Mutating an antibody Fv against a CHC2 zinc finger protein

The target was a CHC2 zinc finger domain-containing protein from Streptosporangiaceae, possibly a single domain of it.

Target sequence: MTDNEWETTSFPQYTDQQEAEIIRRSPIVDVARDLGITVADRGDGNFTGVCPWCQPSDFVIYSDEGNWICYGCSESGRDVLILVCKVRELWRADAIQWLEQRLNRQASQ

Starting Fv, numbered sequentially along each chain: VH: EVKLVESGGGLVKPGGSLKLSCAASGFKMSDYHLSWVRQTPEKRLEWVVSILDFDFAFYLDSVKGRFTVSRDNARNILYLQMTSLRSEDTAMYFCARIPEGLRPGTNYMDVWGAGTSVTVSS VL: DVLMTQTPLSLPVSLGDQASISCRSSQTLVYMSGNNLLDWFLQKPGQSPKLLIYKASNLASGVPDRFSGSGSGTDFTLKISRVEAEDLGVYYCFQRRMNPHTFGGGTKLEIK

Co-folded model of the target and the binder:
Amino acid sequence: MTDNEWETTSFPQYTDQQEAEIIRRSPIVDVARDLGITVADRGDGNFTGVCPWCQPSDFVIYSDEGNWICYGCSESGRDVLILVCKVRELWRADAIQWLEQRLNRQASQ
Amino acid sequence: EVKLVESGGGLVKPGGSLKLSCAASGFKMSDYHLSWVRQTPEKRLEWVVSILDFDFAFYLDSVKGRFTVSRDNARNILYLQMTSLRSEDTAMYFCARIPEGLRPGTNYMDVWGAGTSVTVSS
Amino acid sequence: DVLMTQTPLSLPVSLGDQASISCRSSQTLVYMSGNNLLDWFLQKPGQSPKLLIYKASNLASGVPDRFSGSGSGTDFTLKISRVEAEDLGVYYCFQRRMNPHTFGGGTKLEIK
């Protein structure tokens, strides 16, 4: 079974709208830091840090768009959900749940 | 059926321009990264450019400033605008699909088109 | 740039033979613990390349299990346990660990 086949055979636990809402409420720079990625402001609203996978590379977060790229190894994602999936090695539903738990912790603070 | 069909190749003089197209069917182009790879007359394969599903692109250094990749997700078409063409750009140009995987290192070229031929000659 | 060196350049075989193709990289392709960003493609005569193996050892969908990939770091091997006529063509290794992504020079599998 390929890396993606298991996910495609699971029943979806979240609607597209629920997923989009969780992504919208999860600022990618804050999530990246909670994932253990050290990032620093470049002074233009974009953030740079060390790639979790290929170190030492130009890992960049484009905070306005919510996407991220490593220019060294081309690992990338269009949103924070993909970042959680890849860093935590979680399937989509488990990554959404991880983000929900993060939001719940923040709301209780 | 997942399918990629390139077009727009031809014979052009050095310094000239061409725009290649890659028509996709059987999948939503907006969900994928895409790449152009070329094969020289000596059968050497050379990665040219990848464009991410959010439209950032990585170029081979020798084509930076001369080639521009873009896509029209509504029409499911990938483009490669080539300018300032040189004889060393002579090749068969393939487009390839790259899935957005949910695990690190799973962004590989899984489907290729049949290619379109570009010849740059005086 | 990462240099990818394939040996042999040409591999003549008889149908039913075992075949082994080597790929060496000038830099490590280790990405994460146990992962190597090395893919193998087959280009049959008159066709475009097709993915055979990704991440050194994972068979792509629809690829027969007579194909296998192994290796780590800088040394990689593609093996075919019993060569069939449909396996003939040029095999390319490909690294995507570092930009620019680069291919090996190819190994032509052909009939003696």

All structures and binding effects described here were predicted by computation, not measured in a laboratory.

The first variant was heavy His33→Tyr/Phe56→Tyr/Arg103→Ile. His33 had grazed target Ser76, and Phe56 had packed against target Tyr62 and Ile69. Arg103, in CDR-H3, had lain against target Glu89, Leu90 and Trp91, hydrogen bonding to the backbone of the first two. The predicted result was a large regression from the parent sequence, the best design so far. No reliable complex emerged, so the contacts could not show which mutation was responsible.

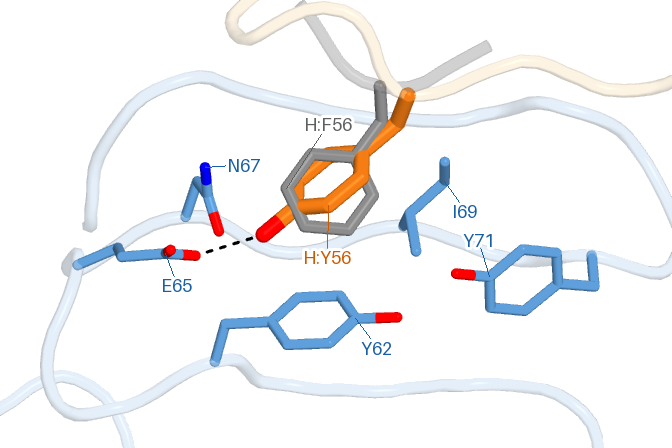
Heavy Phe56→Tyr near target Tyr62 and Ile69, with the old side chain gray, the new one orange and the target blue. The close-ups each come from a single predicted structure, whose polar contacts are dashed; the discussion ignores those that don't recur across predictions.

In heavy Ser30→Gln/Asp53→Glu/Leu102→Ser, Ser30 had skirted target Arg78, Asp53 had formed a salt bridge with it, and Leu102 had rested on target Glu7, Cys85 and Arg92. With these mutations in place, predicted binding fell. Gln30 and Ser102 made hydrogen bonds to target Arg78 and Glu7, respectively, but Glu53 lost the salt bridge and Ser102 no longer reached Arg92. The new polar contacts apparently did not repay these losses.

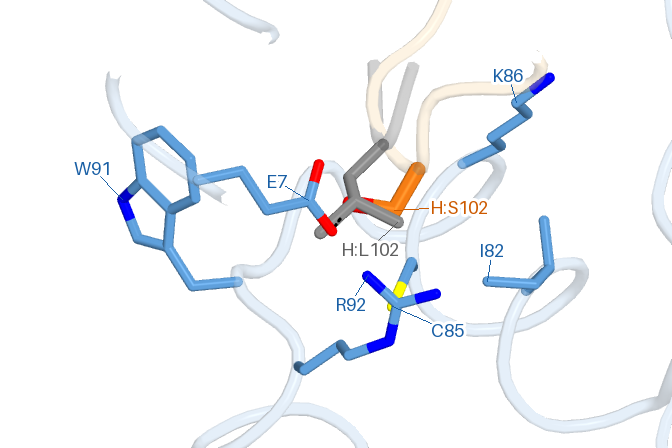
Heavy Leu102→Ser near target Glu7, Cys85 and Arg92.

Heavy Phe56→Ile removed the CDR-H2 ring that lay on target Tyr62 and Ile69. Per the model, it probably left recognition intact. Isoleucine kept Tyr62 and exchanged Ile69 for target Tyr71, suggesting that a branched hydrocarbon could cover this surface about as well as a ring.

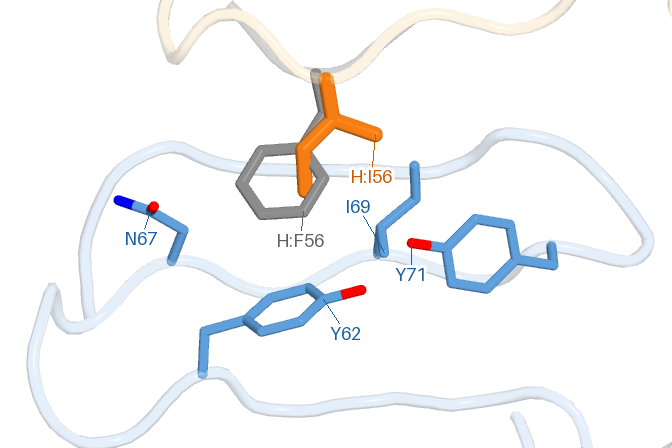
Heavy Phe56→Ile near target Tyr62, Ile69 and Tyr71.

Light Ser33→Asn altered a CDR-L1 residue with no steady target contact. The prediction was an improvement, and this variant became the parent sequence. Asn33 hydrogen bonded to target Glu89, probably because its amide reached farther than the serine hydroxyl. Nearby, light Met32 gained a backbone hydrogen bond with target Trp53 and packing on target Gln55, while heavy Pro104 met Glu89.

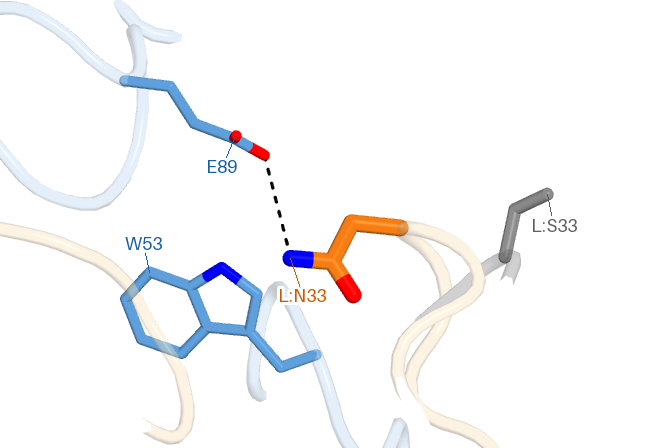
Light Ser33→Asn near target Trp53 and Glu89.

Next came heavy Arg103→Ile/Thr106→Lys with light Asn33→Phe. Arg103 had gripped target residues 89 to 91, Thr106 had brushed target Asp3, and Asn33 had bonded to target Glu89. With all three in place, predicted binding fell sharply. The model found no trustworthy arrangement of the complex. Neither isoleucine nor phenylalanine has a side-chain hydrogen bond donor, which may have left the Glu89 region without suitable partners.

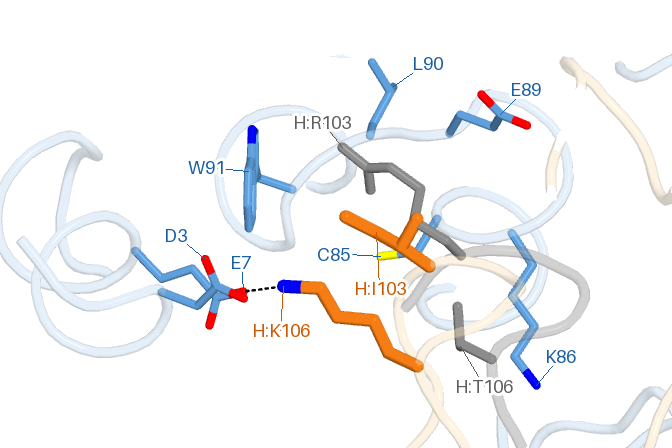
Heavy Arg103→Ile/Thr106→Lys near target Asp3, Glu89, Leu90 and Trp91.

Heavy Asn107→Glu added a charge to a CDR-H3 residue that had hydrogen bonded to target Lys86. Per the model, recognition probably stayed about the same. Glu107 formed a salt bridge with Lys86, but heavy Glu100 lost its own, and the new carboxylate sat near the like charge of target Glu75. The gain and the costs seem to have cancelled.

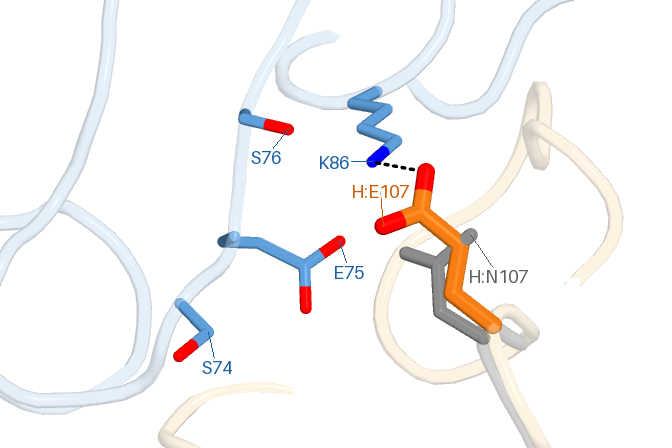
Heavy Asn107→Glu near target Glu75 and Lys86.

Heavy Glu100→Arg reversed the charge of the residue paired with target Lys86. The computed outcome was a regression from the parent sequence. The salt bridge disappeared, and Arg100 lay close to target Arg78. Although heavy Tyr108 picked up contacts with target Asn4, a positive side chain was probably ill suited to this basic patch.

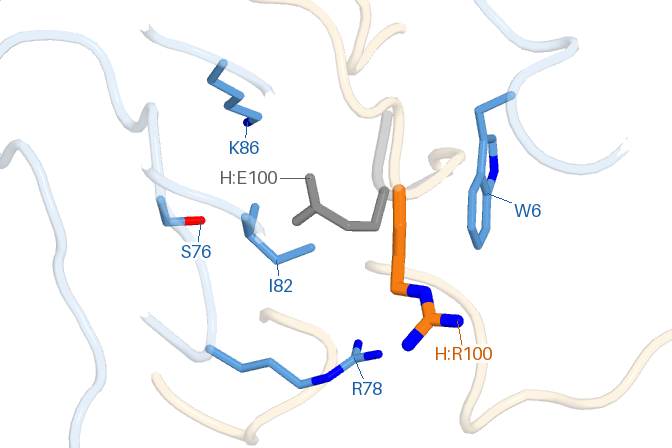
Heavy Glu100→Arg near target Arg78 and Lys86.

In heavy His33→Asp/Phe58→Val/Glu100→Ile, His33 had been at the fringe of target Ser76, Phe58 had covered target Ile69, Tyr71 and Ser74, and Glu100 had paired with target Lys86. With these changes, predicted binding dropped. Asp33 remained marginal, the small Val58 kept only Tyr71, and Ile100 merely grazed target Asn4. Heavy Asn107 also lost its bond to Lys86. Thinner packing and the missing charge pair may both have contributed.

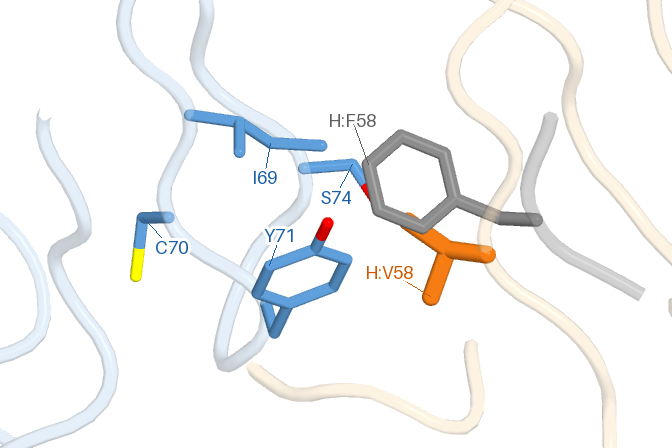
Heavy Phe58→Val near target Ile69, Tyr71 and Ser74.

Heavy Gly105→Arg/Asn107→Arg was combined with light Tyr54→Phe. The Gly105 backbone had hydrogen bonded to target Glu75, Asn107 had bonded to target Lys86, and framework residue Tyr54 had lightly touched target Thr2 and Asp3. Per the model, the combination probably impaired recognition severely. Arg107 formed a salt bridge with Glu75, but Arg105 lost the backbone bond and lay against target Glu89, while heavy Arg103 let go of Glu89 and target Trp91. Phe54 made no steady contact. The bulky arginines may have displaced CDR-H3.

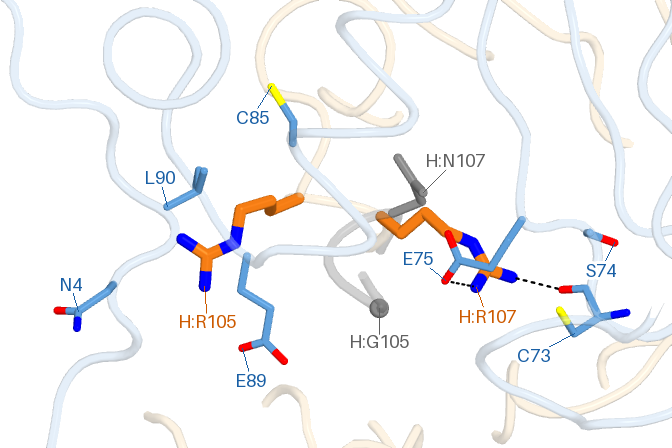
Heavy Gly105→Arg/Asn107→Arg near target Glu75 and Glu89, with the old binder laid onto the new pose.

Heavy Phe58→Ile replaced the ring over target Ile69, Tyr71 and Ser74. The prediction was essentially no change from the parent sequence. Isoleucine retained those partners, and light Asn99 and His101 gained contacts with target Cys73. The site seemed to need hydrophobic bulk more than aromaticity.

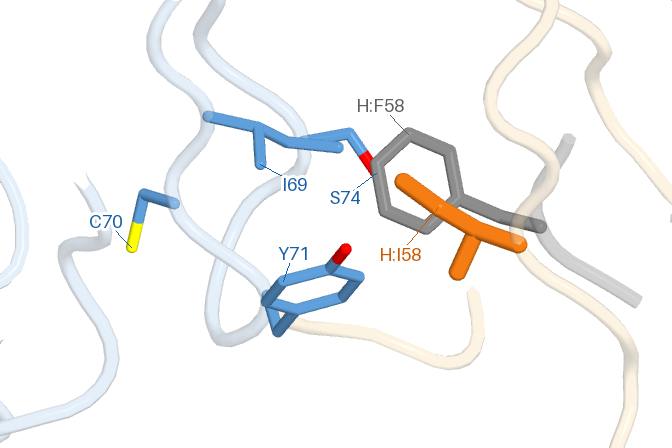
Heavy Phe58→Ile near target Ile69, Tyr71 and Ser74.

Heavy His33→Leu/Phe56→Ile/Phe58→Ile changed the residue at the edge of target Ser76 and both rings that spanned target Tyr62, Ile69, Tyr71 and Ser74. With these in place, predicted binding rose, and the variant became the parent sequence. Ile56 held Tyr62 and Ile69, Ile58 held Tyr71 and Ser74, and Leu33 still hardly touched the target. Heavy Phe54 gave up some packing, but heavy Asp31 and Asp53 gained hydrogen bonds to target Arg78, and heavy Glu100 now paired with that arginine. Each isoleucine alone had been neutral, so the benefit could have come from Leu33 or from the combination resettling the loops.

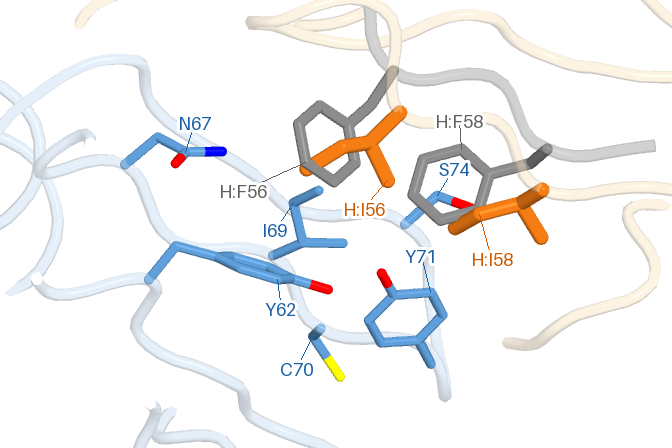
Heavy Phe56→Ile/Phe58→Ile near target Tyr62, Ile69, Tyr71 and Ser74.

Heavy Asp53→Ile was joined by light Tyr31→Phe/Asn99→Pro. Asp53 had formed a salt bridge with target Arg78, Tyr31 had packed around target Trp53 and bonded to target Glu75, and Asn99 had bonded to target Tyr71, Gly72 and Ser74. Per the model, recognition was probably much impaired. Ile53 and Phe31 kept packing but lost their polar bonds, and Pro99, which lacks a backbone NH, made only glancing contact. Nonpolar contact apparently could not replace these bonds collectively.

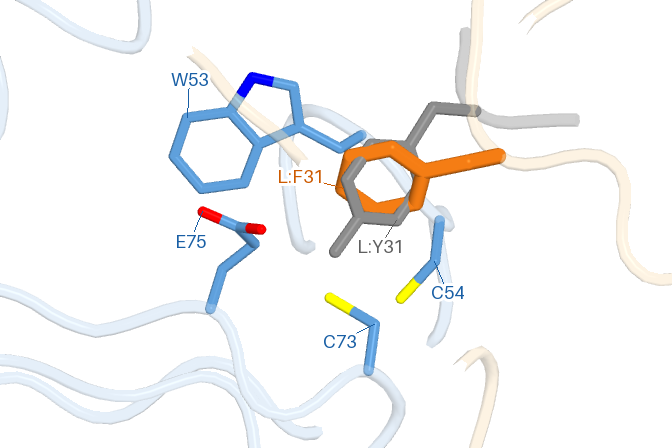
Light Tyr31→Phe near target Trp53, Cys73 and Glu75.

In heavy Phe54→Thr/Gly105→Ser with light Arg96→Ile, Phe54 had rested on target Glu65 and Asn67, Gly105 had bonded to target Glu75, and Arg96 had brushed target Cys73. The predicted result was a large regression. Thr54 lay against target Arg78 instead, Ser105 lost the backbone bond, and Ile96 had no steady partner. Hydrogen bonds from heavy Asp31 and Asp53 to Arg78 also vanished. Both substitutions of Gly105 had lost the Glu75 bond, hinting that a side chain fitted poorly there, although neither was tested alone.

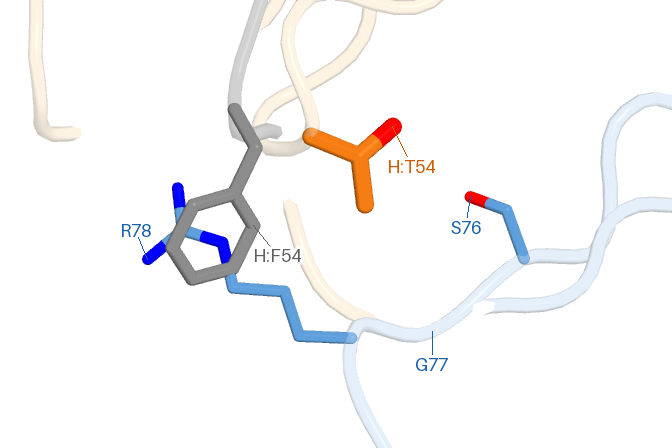
Heavy Phe54→Thr near target Ser76, Gly77 and Arg78, with the old binder laid onto the new pose.

Heavy Leu102→Glu/Arg103→Leu was paired with light Tyr31→His. Leu102 had packed on target Cys85 and Arg92, Arg103 had held target residues 89 to 91, and Tyr31 had bonded to target Glu75. With these mutations, predicted binding fell steeply. Glu102 gained a salt bridge with Arg92, but Leu103 kept only target Glu89, His31 lost Glu75, and light Asn33 lost its bond to Glu89. One new charge pair seemingly could not offset losses across both chains.

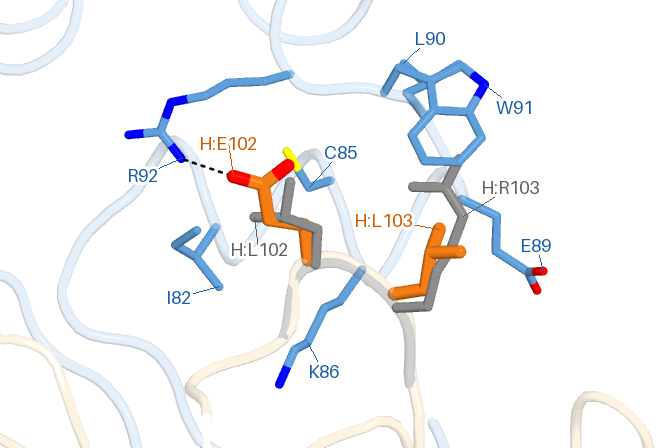
Heavy Leu102→Glu/Arg103→Leu near target Cys85, Glu89, Trp91 and Arg92.

Heavy Ile56→Phe/Glu100→Pro/Arg103→Ile restored a ring where Ile56 touched target Tyr62 and Ile69. It also removed Glu100 from target Gly77, Arg78 and Ile82, and Arg103 from target residues 89 to 91. Per the model, this probably weakened recognition greatly. Phe56 kept the same partners, but Pro100 touched only target Met1, and Ile103 scarcely reached Glu89. Since phenylalanine had served earlier at position 56, the CDR-H3 mutations were the likelier cause.

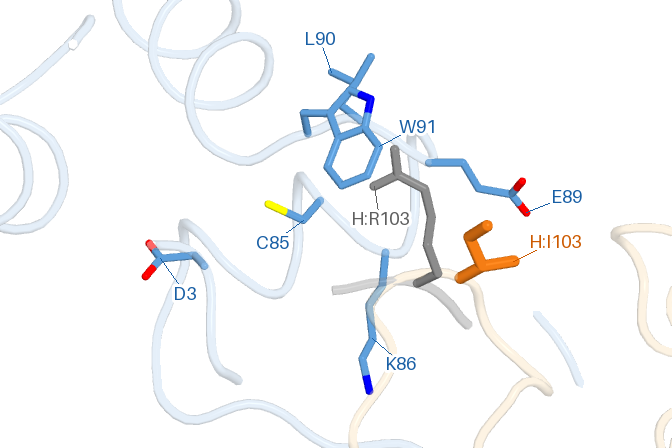
Heavy Arg103→Ile near target Glu89, Leu90 and Trp91.

The best design overall carried light Ser33→Asn and heavy His33→Leu/Phe56→Ile/Phe58→Ile. It was predicted to bind far better than the starting Fv, with a confidently modelled interface.

Final Fv: VH: EVKLVESGGGLVKPGGSLKLSCAASGFKMSDYLLSWVRQTPEKRLEWVVSILDFDIAIYLDSVKGRFTVSRDNARNILYLQMTSLRSEDTAMYFCARIPEGLRPGTNYMDVWGAGTSVTVSS VL: DVLMTQTPLSLPVSLGDQASISCRSSQTLVYMNGNNLLDWFLQKPGQSPKLLIYKASNLASGVPDRFSGSGSGTDFTLKISRVEAEDLGVYYCFQRRMNPHTFGGGTKLEIK

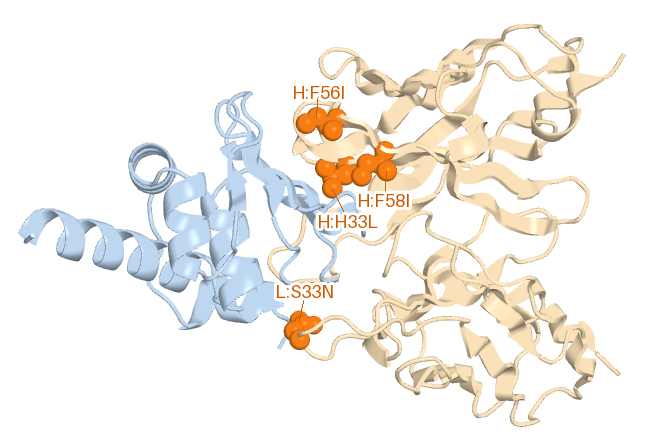
The final complex, with the target pale blue, the binder pale orange and side chains that differ from the start as orange spheres.

The predictions favored a binder with acidic residues at heavy 53 and 100 facing target Arg78, and hydrophobic side chains at heavy 56 and 58 over target Tyr62, Ile69 and Tyr71, where isoleucine sufficed. The best design also kept heavy Phe54 and Leu102 for packing, and heavy Gly105 for its backbone bond to target Glu75. Heavy Arg103 supplied a long, hydrogen-bonding side chain along target residues 89 to 91; every variant replacing it was predicted to be far worse, though all carried other mutations. In the light chain, the model favored Asn33 facing target Glu89, with Tyr31 and Asn99 bonding to the stretch from target Tyr71 to Glu75. It disfavored a positive charge at heavy 100, combinations that crowded CDR-H3 or replaced its polar anchors with nonpolar residues, and new salt bridges made at the expense of existing contacts.